Side-chain edits at the interface of an antibody and a NifU domain

The starting design is an antibody Fv modelled against a NIF system FeS cluster assembly NifU C-terminal domain-containing protein from Myxococcia. All structures, and all judgments of whether an edit strengthens, weakens or maintains binding, are computed rather than measured.

Target sequence: MQQVIDDVLNPLLQKDASSIELLDVGEDEVVVRVTGRAAFGVGSEYVRSGVIEAALRKVVGDDCTIRIEKAIPKVKRRS

Starting design: VH: EVQLVQSGAEVKKPGSSVKVSCKASGGTFSSVLASWVRQAPGQGLEWMGGIIIVFGTTNYAQKFQGRVTITADESTSTAYMELSSLRSEDTAVYYCARGLNVDRGFEIWGQGTLVTVSS VL: NFMLTQPHSVSESPGKTVTISCTRSSGNKIFKTIYWYQQRPGSAPTTVIYRGDKRPSGVPDRFSGSIDSSSNSASLTISGLKTEDEADYYCQSIDLLTNIWVFGGGTKLTVL

This is the structural model for those sequences.
């Protein structure tokens, strides 16, 4: 699973100001966290379901739950 | 309906390489996993490595890292395994195995290819 | 990585029930990603159980799989033993993080 994250998904998502990390691989479940436009940007639901989940689903199959957590955006302050 | 057909038996000298092919018929080759498993005479099954075909991502058992290369040609529905720097201990039947995904594991197996390494 | 340990051999009479164990060494959490393969002499392996307890189409329901989380082990149970069940049986699992597959050492089933 880590190789799919590192070699396939992250290179693709980085082109859309986004990243993904593998949080957990447990019994019947894979948990990932997305950051950036793929979490909260316009069309982000399509990217999460149509790109991220679809790619992971091709590997893990139908009997595994894929959970996508969204990282909360940080508010930058001017000093 | 889907069958995996492997290339024929080979006799090789130590230090050479062997490349075994595994062709899928029935149109499922573009789905996800192809693996190579070997079995020395009288021994158990040993996973060598695999490829996630749709992504081209390979992974190898540590024992074979650096000597094995697994590739796939989606246009011909064929996967390949090449093992280099052959030794007599590499004499085995080499199987390809294929599955739709991790959930299904190794659903379909090829007939096996005997590789004999002798001087 | 981890290892899978199976008994070297088991035997039982026709019509009886046999259980073959598969114990995972220390490592990650217990997984349901256990697979069982049957290999008759001179033949390629075939799948009898996938994902712990599921049977592929065509596998008789007298083959069943189970997981015992408390002992970090899996079992293949064959009821109503037939002489054609005499074969080698391998358990297998995957490290889902690294996608490395591991076979057990195999168990020879003799039907007496």
């Amino acid at each position: 699973m880590q190789q799919v994250i590192d070699d396939v998904l992250n290179p693709l998502l980085q082109k859309d100001a986004s990243s993904i990390e593998l949080l957990d691989v447990g019994e019947d479940e894979v948990v990932v966290r997305v950051t950036g436009r793929a979490a909260f940007g316009v069309g982000s639901e399509y990217v999460r379901s149509g790109v991220i989940e679809a790619a992971l689903r091709k590997v893990v199959g139908d009997d595994c739950t894929i959970r996508i957590e969204k990282a909360i955006p940080k508010v930058k302050r001017r000093s | 309906e889907v069958q995996l057909v492997q290339s024929g038996a080979e006799v090789k000298k130590p230090g050479s390489s062997v490349k075994v092919s595994c062709k899928a018929s029935g149109g499922t080759f573009s789905s996800v996993l192809a693996s190579w498993v070997r079995q020395a005479p009288g021994q158990g099954l040993e996973w060598m490595g695999g490829i996630i075909i749709v992504f081209g991502t390979t992974n190898y058992a540590q024992k074979f890292q650096g000597r094995v290369t697994i590739t796939a040609d989606e246009s011909t529905s064929t996967a390949y395994m090449e093992l280099s720097s052959l030794r007599s201990e590499d004499t085995a039947v080499y199987y390809c195995a294929r599955g739709l995904n991790v959930d299904r594991g190794f659903e379909i197996w090829g007939q096996g290819t005997l590789v004999t390494v002798s001087s | 990585n981890f290892m899978l340990t199976q008994p070297h051999s088991v035997s039982e009479s026709p019509g009886k029930t046999v259980t073959i164990s598969c114990t995972r060494s220390s490592g990650n959490k217990i997984f349901k990603t256990i697979y069982w393969y049957q290999q008759r002499p001179g033949s390629a392996p075939t799948t009898v159980i996938y994902r712990g307890d599921k049977r592929p189409s065509g596998v008789p329901d007298r083959f069943s799989g189970s997981i015992d989380s408390s002992s970090n082990s899996a079992s293949l149970t064959i009821s109503g033993l037939k002489t054609e069940d005499e074969a080698d049986y391998y358990c297998q699992s995957i490290d889902l993080l690294t996608n490395i597959w591991v076979f057990g050492g195999g168990t020879k089933l003799t039907v007496l």

Residues are numbered sequentially along each chain, and antibody residues are labelled heavy or light. The heavy chain covers a largely helical surface. Its CDR-H2 loop places Ile52, Val54 and Phe55 around target Lys58 and Val59, while in CDR-H3, heavy Val102 forms a backbone hydrogen bond with target Val59 and heavy Asp103 lies near target Asp63. Light Lys32 and Arg51 form salt bridges with target Asp28, and the backbone of CDR-L3 pairs with the target's N-terminus. Each design below is made from the best one so far, called the parent, and compared with it.

The first design carries heavy Phe55→Val, and predicted binding is reduced. In the parent, this CDR-H2 ring rests on a hydrophobic patch formed by target Val4, Val8, Ala55 and Val59. The variant cannot be placed reliably on the target, but valine is probably too short to span that patch. Phe55 stays.

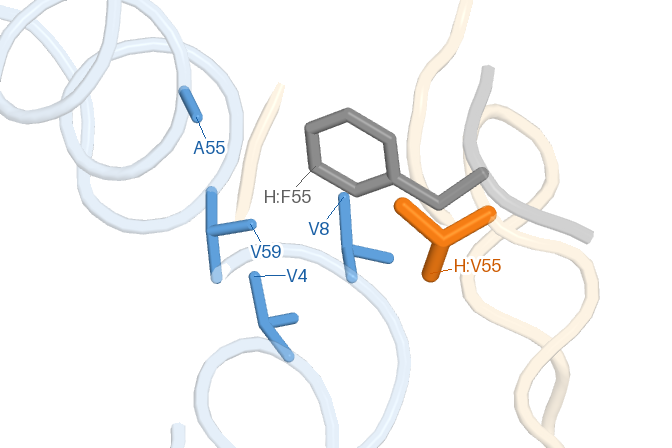
Heavy Phe55→Val is shown with target Val4, Val8, Ala55 and Val59, with the old side chain in gray, the new one in orange and target residues in blue. In every panel, a dashed line is a polar contact in that particular model; some don't hold up in repeat predictions, and the text doesn't count them.

Light Arg51→Met, in CDR-L2, is disfavored by the calculation. Methionine keeps a long, flexible side chain but lacks the charge that pairs with target Asp28. Loss of that salt bridge is the likely cause, although the new complex is too uncertain to inspect. The parent is kept.

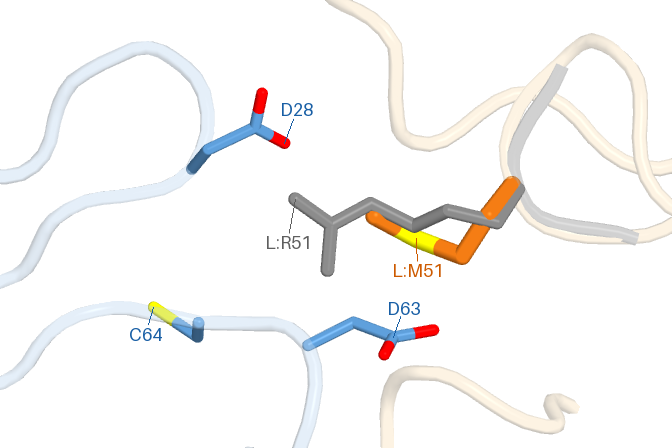
Light Arg51→Met is laid onto the parent's pose beside target Asp28, Asp63 and Cys64.

With heavy Asn59→Gln, predicted binding is essentially unchanged. The CDR-H2 asparagine only grazes target Gln3, whereas the longer glutamine lies against it and forms a hydrogen bond. Meanwhile heavy Val54 loses contact with target Lys58, which may offset the gain. The edit is not carried forward.

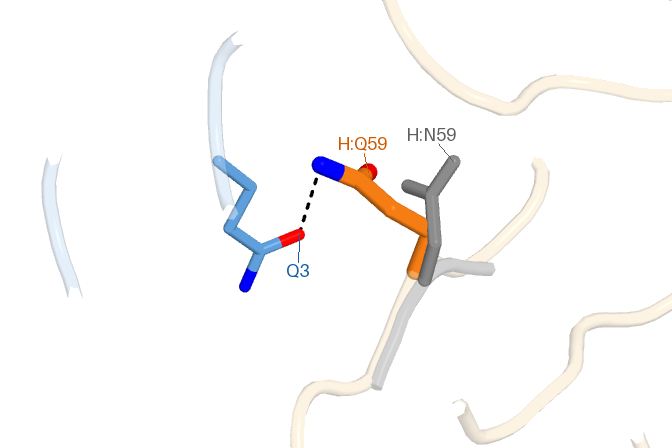
Heavy Asn59→Gln is shown with target Gln3.

Heavy Thr57→Tyr is expected to reduce affinity. The compact threonine in CDR-H2 sits against target Gln3, and no dependable arrangement emerges with tyrosine. A large ring may simply not fit so close to the target helix. The edit is dropped.

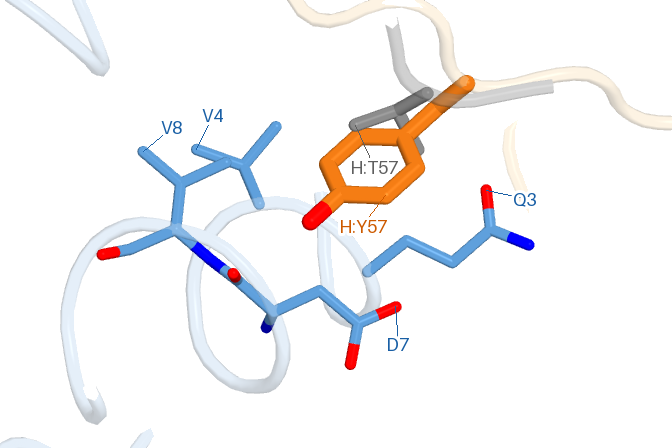
Heavy Thr57→Tyr is shown beside target Gln3, Val4, Asp7 and Val8.

Light Asn99→Leu is predicted to stabilize the complex. In CDR-L3, asparagine forms a hydrogen bond to the backbone of target Met1, and leucine exchanges this for packing against the same residue. Light Phe31 also gains contact with target Glu27. A hydrogen bond at an interface must repay the cost of removing water from both partners, so nonpolar contact may be worth more here. This design becomes the parent.

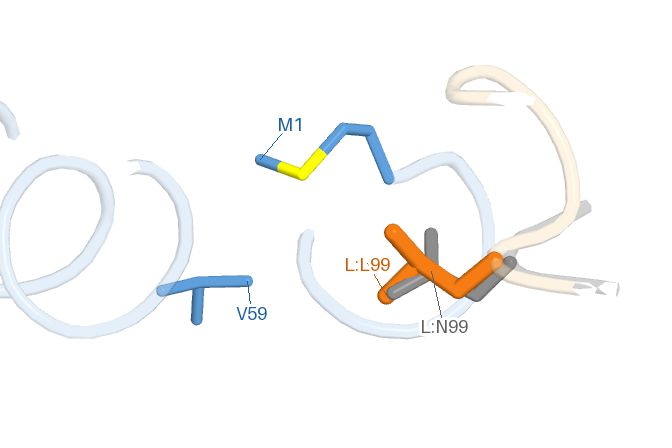
Light Asn99→Leu is shown with target Met1 and Val59.

The combination light Arg51→Lys + light Leu99→Asp greatly reduces predicted binding, and its position on the target is uncertain. Lysine retains the charge that faces target Asp28 but has less reach and fewer hydrogen bond donors than arginine. Aspartate puts a charge where leucine lay against target Met1. Either edit or both could be responsible, and neither is kept.

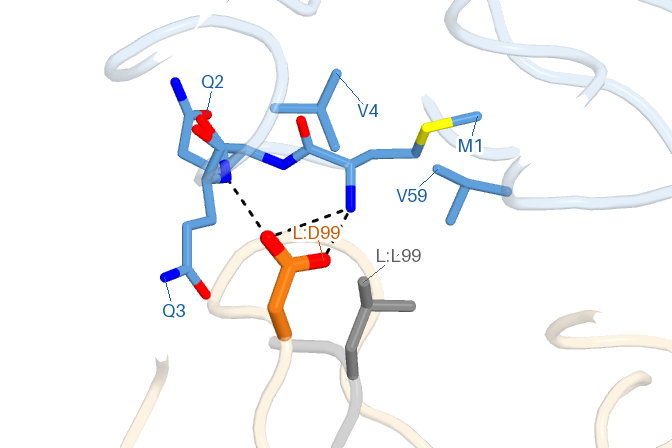
Light Leu99→Asp is shown with target Met1, Gln2, Gln3, Val4 and Val59.

With heavy Thr57→Val + heavy Leu100→Ala, predicted binding is improved. Valine has the shape of threonine, with a methyl in place of the hydroxyl, and still rests on target Gln3. In CDR-H3, alanine makes only marginal contact with target Lys58, as leucine did. Light Thr33 gains contact with target Glu27, but the contacts offer no clear explanation, and the credit cannot be assigned to either edit. Both pass into the new parent.

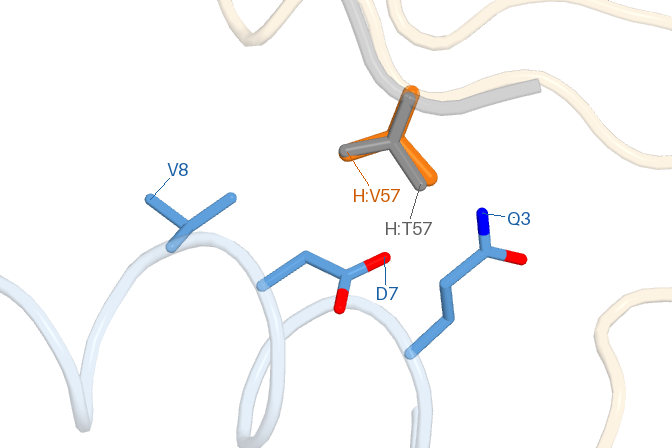
Heavy Thr57→Val is shown beside target Gln3, Asp7 and Val8.

Heavy Asp103→Tyr is expected to enhance affinity. The CDR-H3 aspartate shares a backbone hydrogen bond with target Val60, but holds its negative charge close to target Asp63. Tyrosine is neutral, lies against target Glu27, Val60, Asp63 and Cys64, and forms a hydrogen bond to the backbone of target Gly26. Elsewhere, heavy Asn101 gains a hydrogen bond to target Asp63 and heavy Val54 and Phe55 settle onto target Lys58, while light Lys32 and Leu96 lose packing with target Asp28 and Glu27, respectively. Relief of repulsion and broader packing probably both contribute. This design becomes the parent.

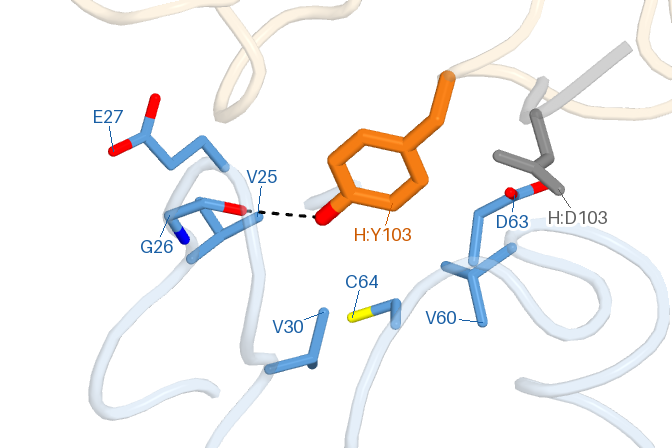
Heavy Asp103→Tyr is shown among target Gly26, Glu27, Val60, Asp63 and Cys64.

Light Phe31→Gly leaves predicted binding about the same. In the current parent this CDR-L1 ring only brushes target Glu27, as does the glycine, so it appears to contribute little. Heavy Val102 loses packing with target Val60 at no evident cost. The parent is retained.

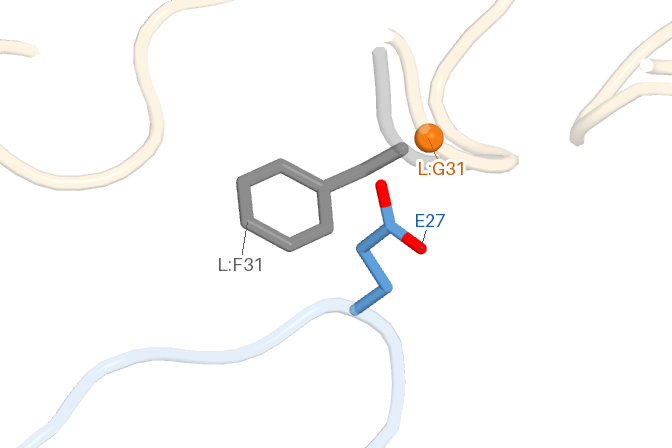
Light Phe31→Gly is shown with target Glu27.

Light Lys32→Arg + light Leu96→Tyr is predicted to destabilize the complex. The CDR-L1 lysine lies against target Glu27 and bonds to it through its backbone, whereas arginine scarcely reaches target Gly26 and Glu27. In CDR-L3, tyrosine preserves the backbone hydrogen bond to target Met1 and the packing on target Val25 and Gly26. The looser contact with Glu27 may matter, but this design alone cannot separate the edits. Both are discarded.

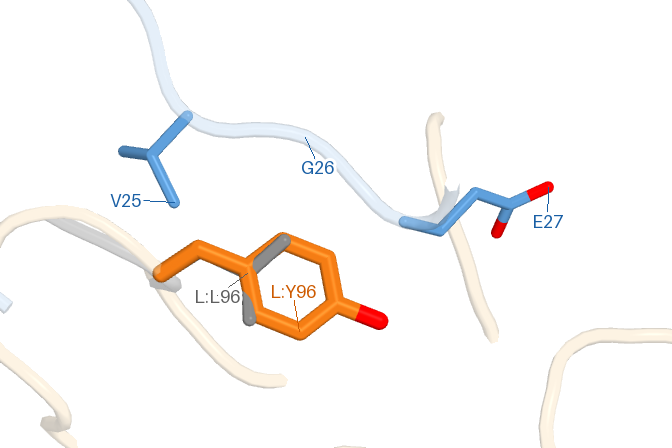
Light Leu96→Tyr, from the paired edit, is shown with target Val25, Gly26 and Glu27.

Light Leu96→Tyr on its own is also disfavored by the calculation. The ring keeps the contacts of leucine and reaches target Glu27, and heavy Phe55 and Tyr103 gain packing. However, light Lys32 loses its backbone hydrogen bond to target Glu27, and heavy Val32 loses contact with target Lys58. That hydrogen bond is absent from both designs carrying this tyrosine, which suggests that the bulkier ring disturbs its neighbors. Leu96 stays.

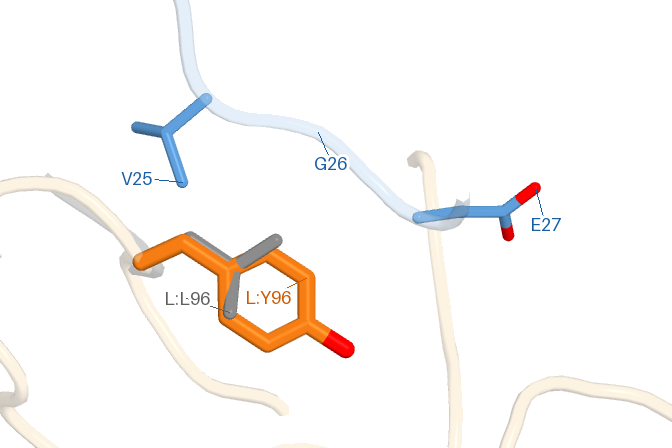
Light Leu96→Tyr, as a single edit, is shown with target Val25, Gly26 and Glu27.

The calculation finds little difference with light Thr98→Met. This CDR-L3 threonine only skims target Met1, and methionine adds just a glancing contact with target Gln3. The position seems too peripheral for extra length to help, and the edit is not adopted.

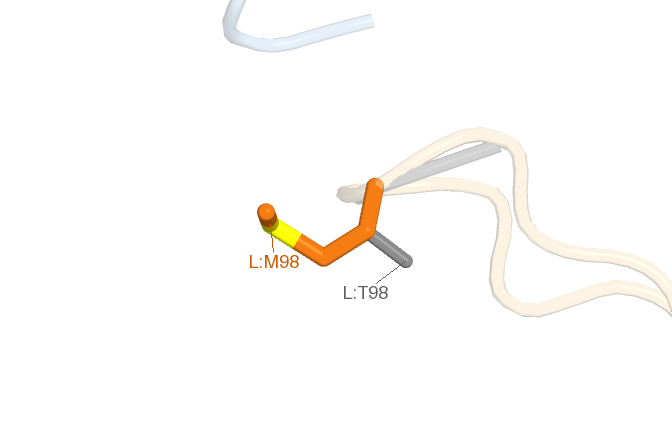
Light Thr98→Met is shown with no target residue close enough to be drawn.

Heavy Val57→Ile is expected to leave affinity much as it is. Isoleucine keeps the contact with target Gln3 and extends to target Val4, while light Arg51 gains packing with target Asp63. The site apparently accommodates one more carbon without benefiting from it. Valine remains.

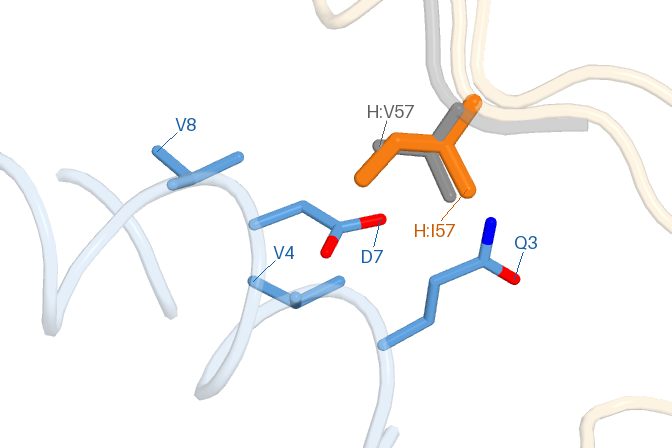
Heavy Val57→Ile is shown beside target Gln3, Val4, Asp7 and Val8.

With heavy Val32→Tyr, in CDR-H1, predicted binding is about unchanged. Both side chains lie against target Lys58, and tyrosine adds a hydrogen bond to it. Heavy Phe55 loses contact with target Val59, however, so the effects may cancel. The parent is kept.

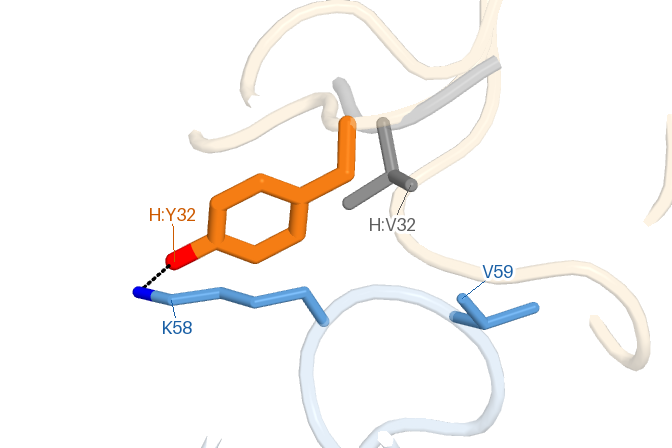
Heavy Val32→Tyr is shown with target Lys58 and Val59.

Heavy Tyr103→Leu is roughly neutral in the calculation. Leucine still meets target Glu27, Val60 and Cys64, but gives up the hydrogen bond to target Gly26 and the contact with target Asp63. Some other contacts also lapse, including the bond from heavy Asn101 to target Asp63. The earlier gain at this position therefore probably comes from replacing a negative charge with a sizeable neutral side chain, more than from those hydrogen bonds. Tyrosine stays.

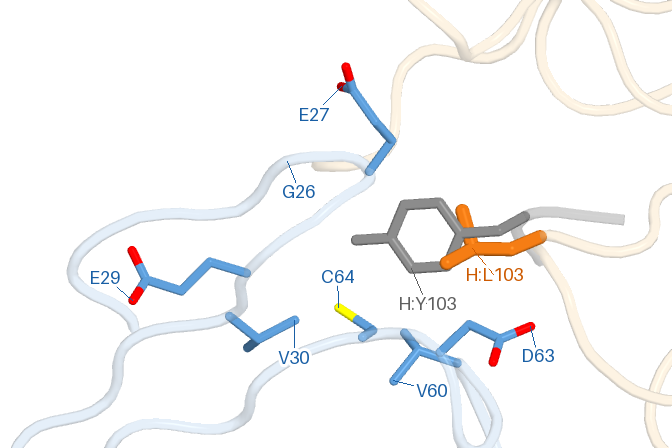
Heavy Tyr103→Leu is shown among target Gly26, Glu27, Val60, Asp63 and Cys64.

Heavy Val32→Pro makes little difference to predicted binding. Proline retains only faint contact with target Lys58, against which valine packs. Taken with the tyrosine result, this suggests that the position is tolerant and its contact minor. The edit is not kept.

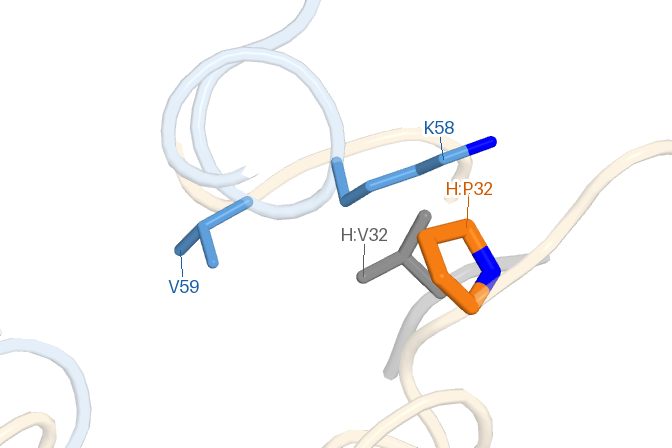
Heavy Val32→Pro is shown with target Lys58 and Val59.

The best design overall carries heavy Thr57→Val + heavy Leu100→Ala + heavy Asp103→Tyr + light Asn99→Leu. Its predicted binding is greatly improved over the start, and its interface is modelled with moderate confidence.

Final design: VH: EVQLVQSGAEVKKPGSSVKVSCKASGGTFSSVLASWVRQAPGQGLEWMGGIIIVFGVTNYAQKFQGRVTITADESTSTAYMELSSLRSEDTAVYYCARGANVYRGFEIWGQGTLVTVSS VL: NFMLTQPHSVSESPGKTVTISCTRSSGNKIFKTIYWYQQRPGSAPTTVIYRGDKRPSGVPDRFSGSIDSSSNSASLTISGLKTEDEADYYCQSIDLLTLIWVFGGGTKLTVL

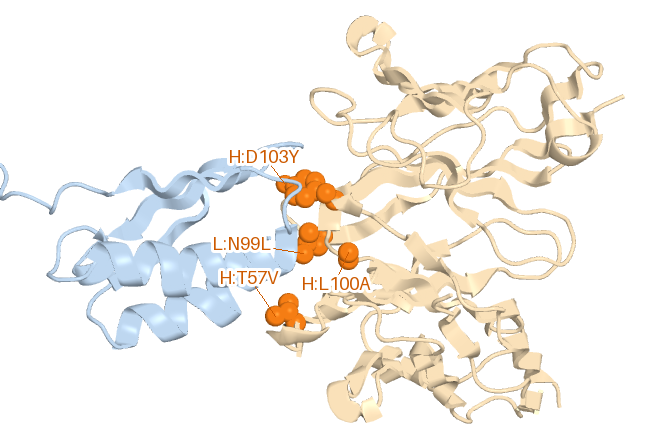
The whole final complex is shown with the target in pale blue, the antibody in pale orange and the side chains that differ from the start as orange spheres.

Against this target, the predictions favor nonpolar packing on the helices and N-terminus, with positive charge facing the acidic loops. Heavy position 55 suits a large hydrophobic ring over target Val8, Ala55, Lys58 and Val59, and light position 99 suits leucine against target Met1. Light position 51 suits arginine, which in the final model bridges target Asp28 and Asp63, while heavy Arg104 also pairs with that Asp63. Heavy position 103 is best served by a sizeable uncharged residue such as tyrosine or leucine, and heavy position 57 by a compact branched one such as valine or isoleucine. Backbone hydrogen bonds from heavy Thr58 and Val102 and light Lys32, Leu96 and Leu97 complete the interface.

The predictions disfavor an acid at heavy 103, a small side chain at heavy 55, loss of the charge at light 51, and tyrosine at heavy 57 or light 96. An acid at light 99 is also suspect, though it appears only in combination. Heavy 32 and 59 and light 31 and 98 tolerate the edits tried, but offer no predicted gain from them.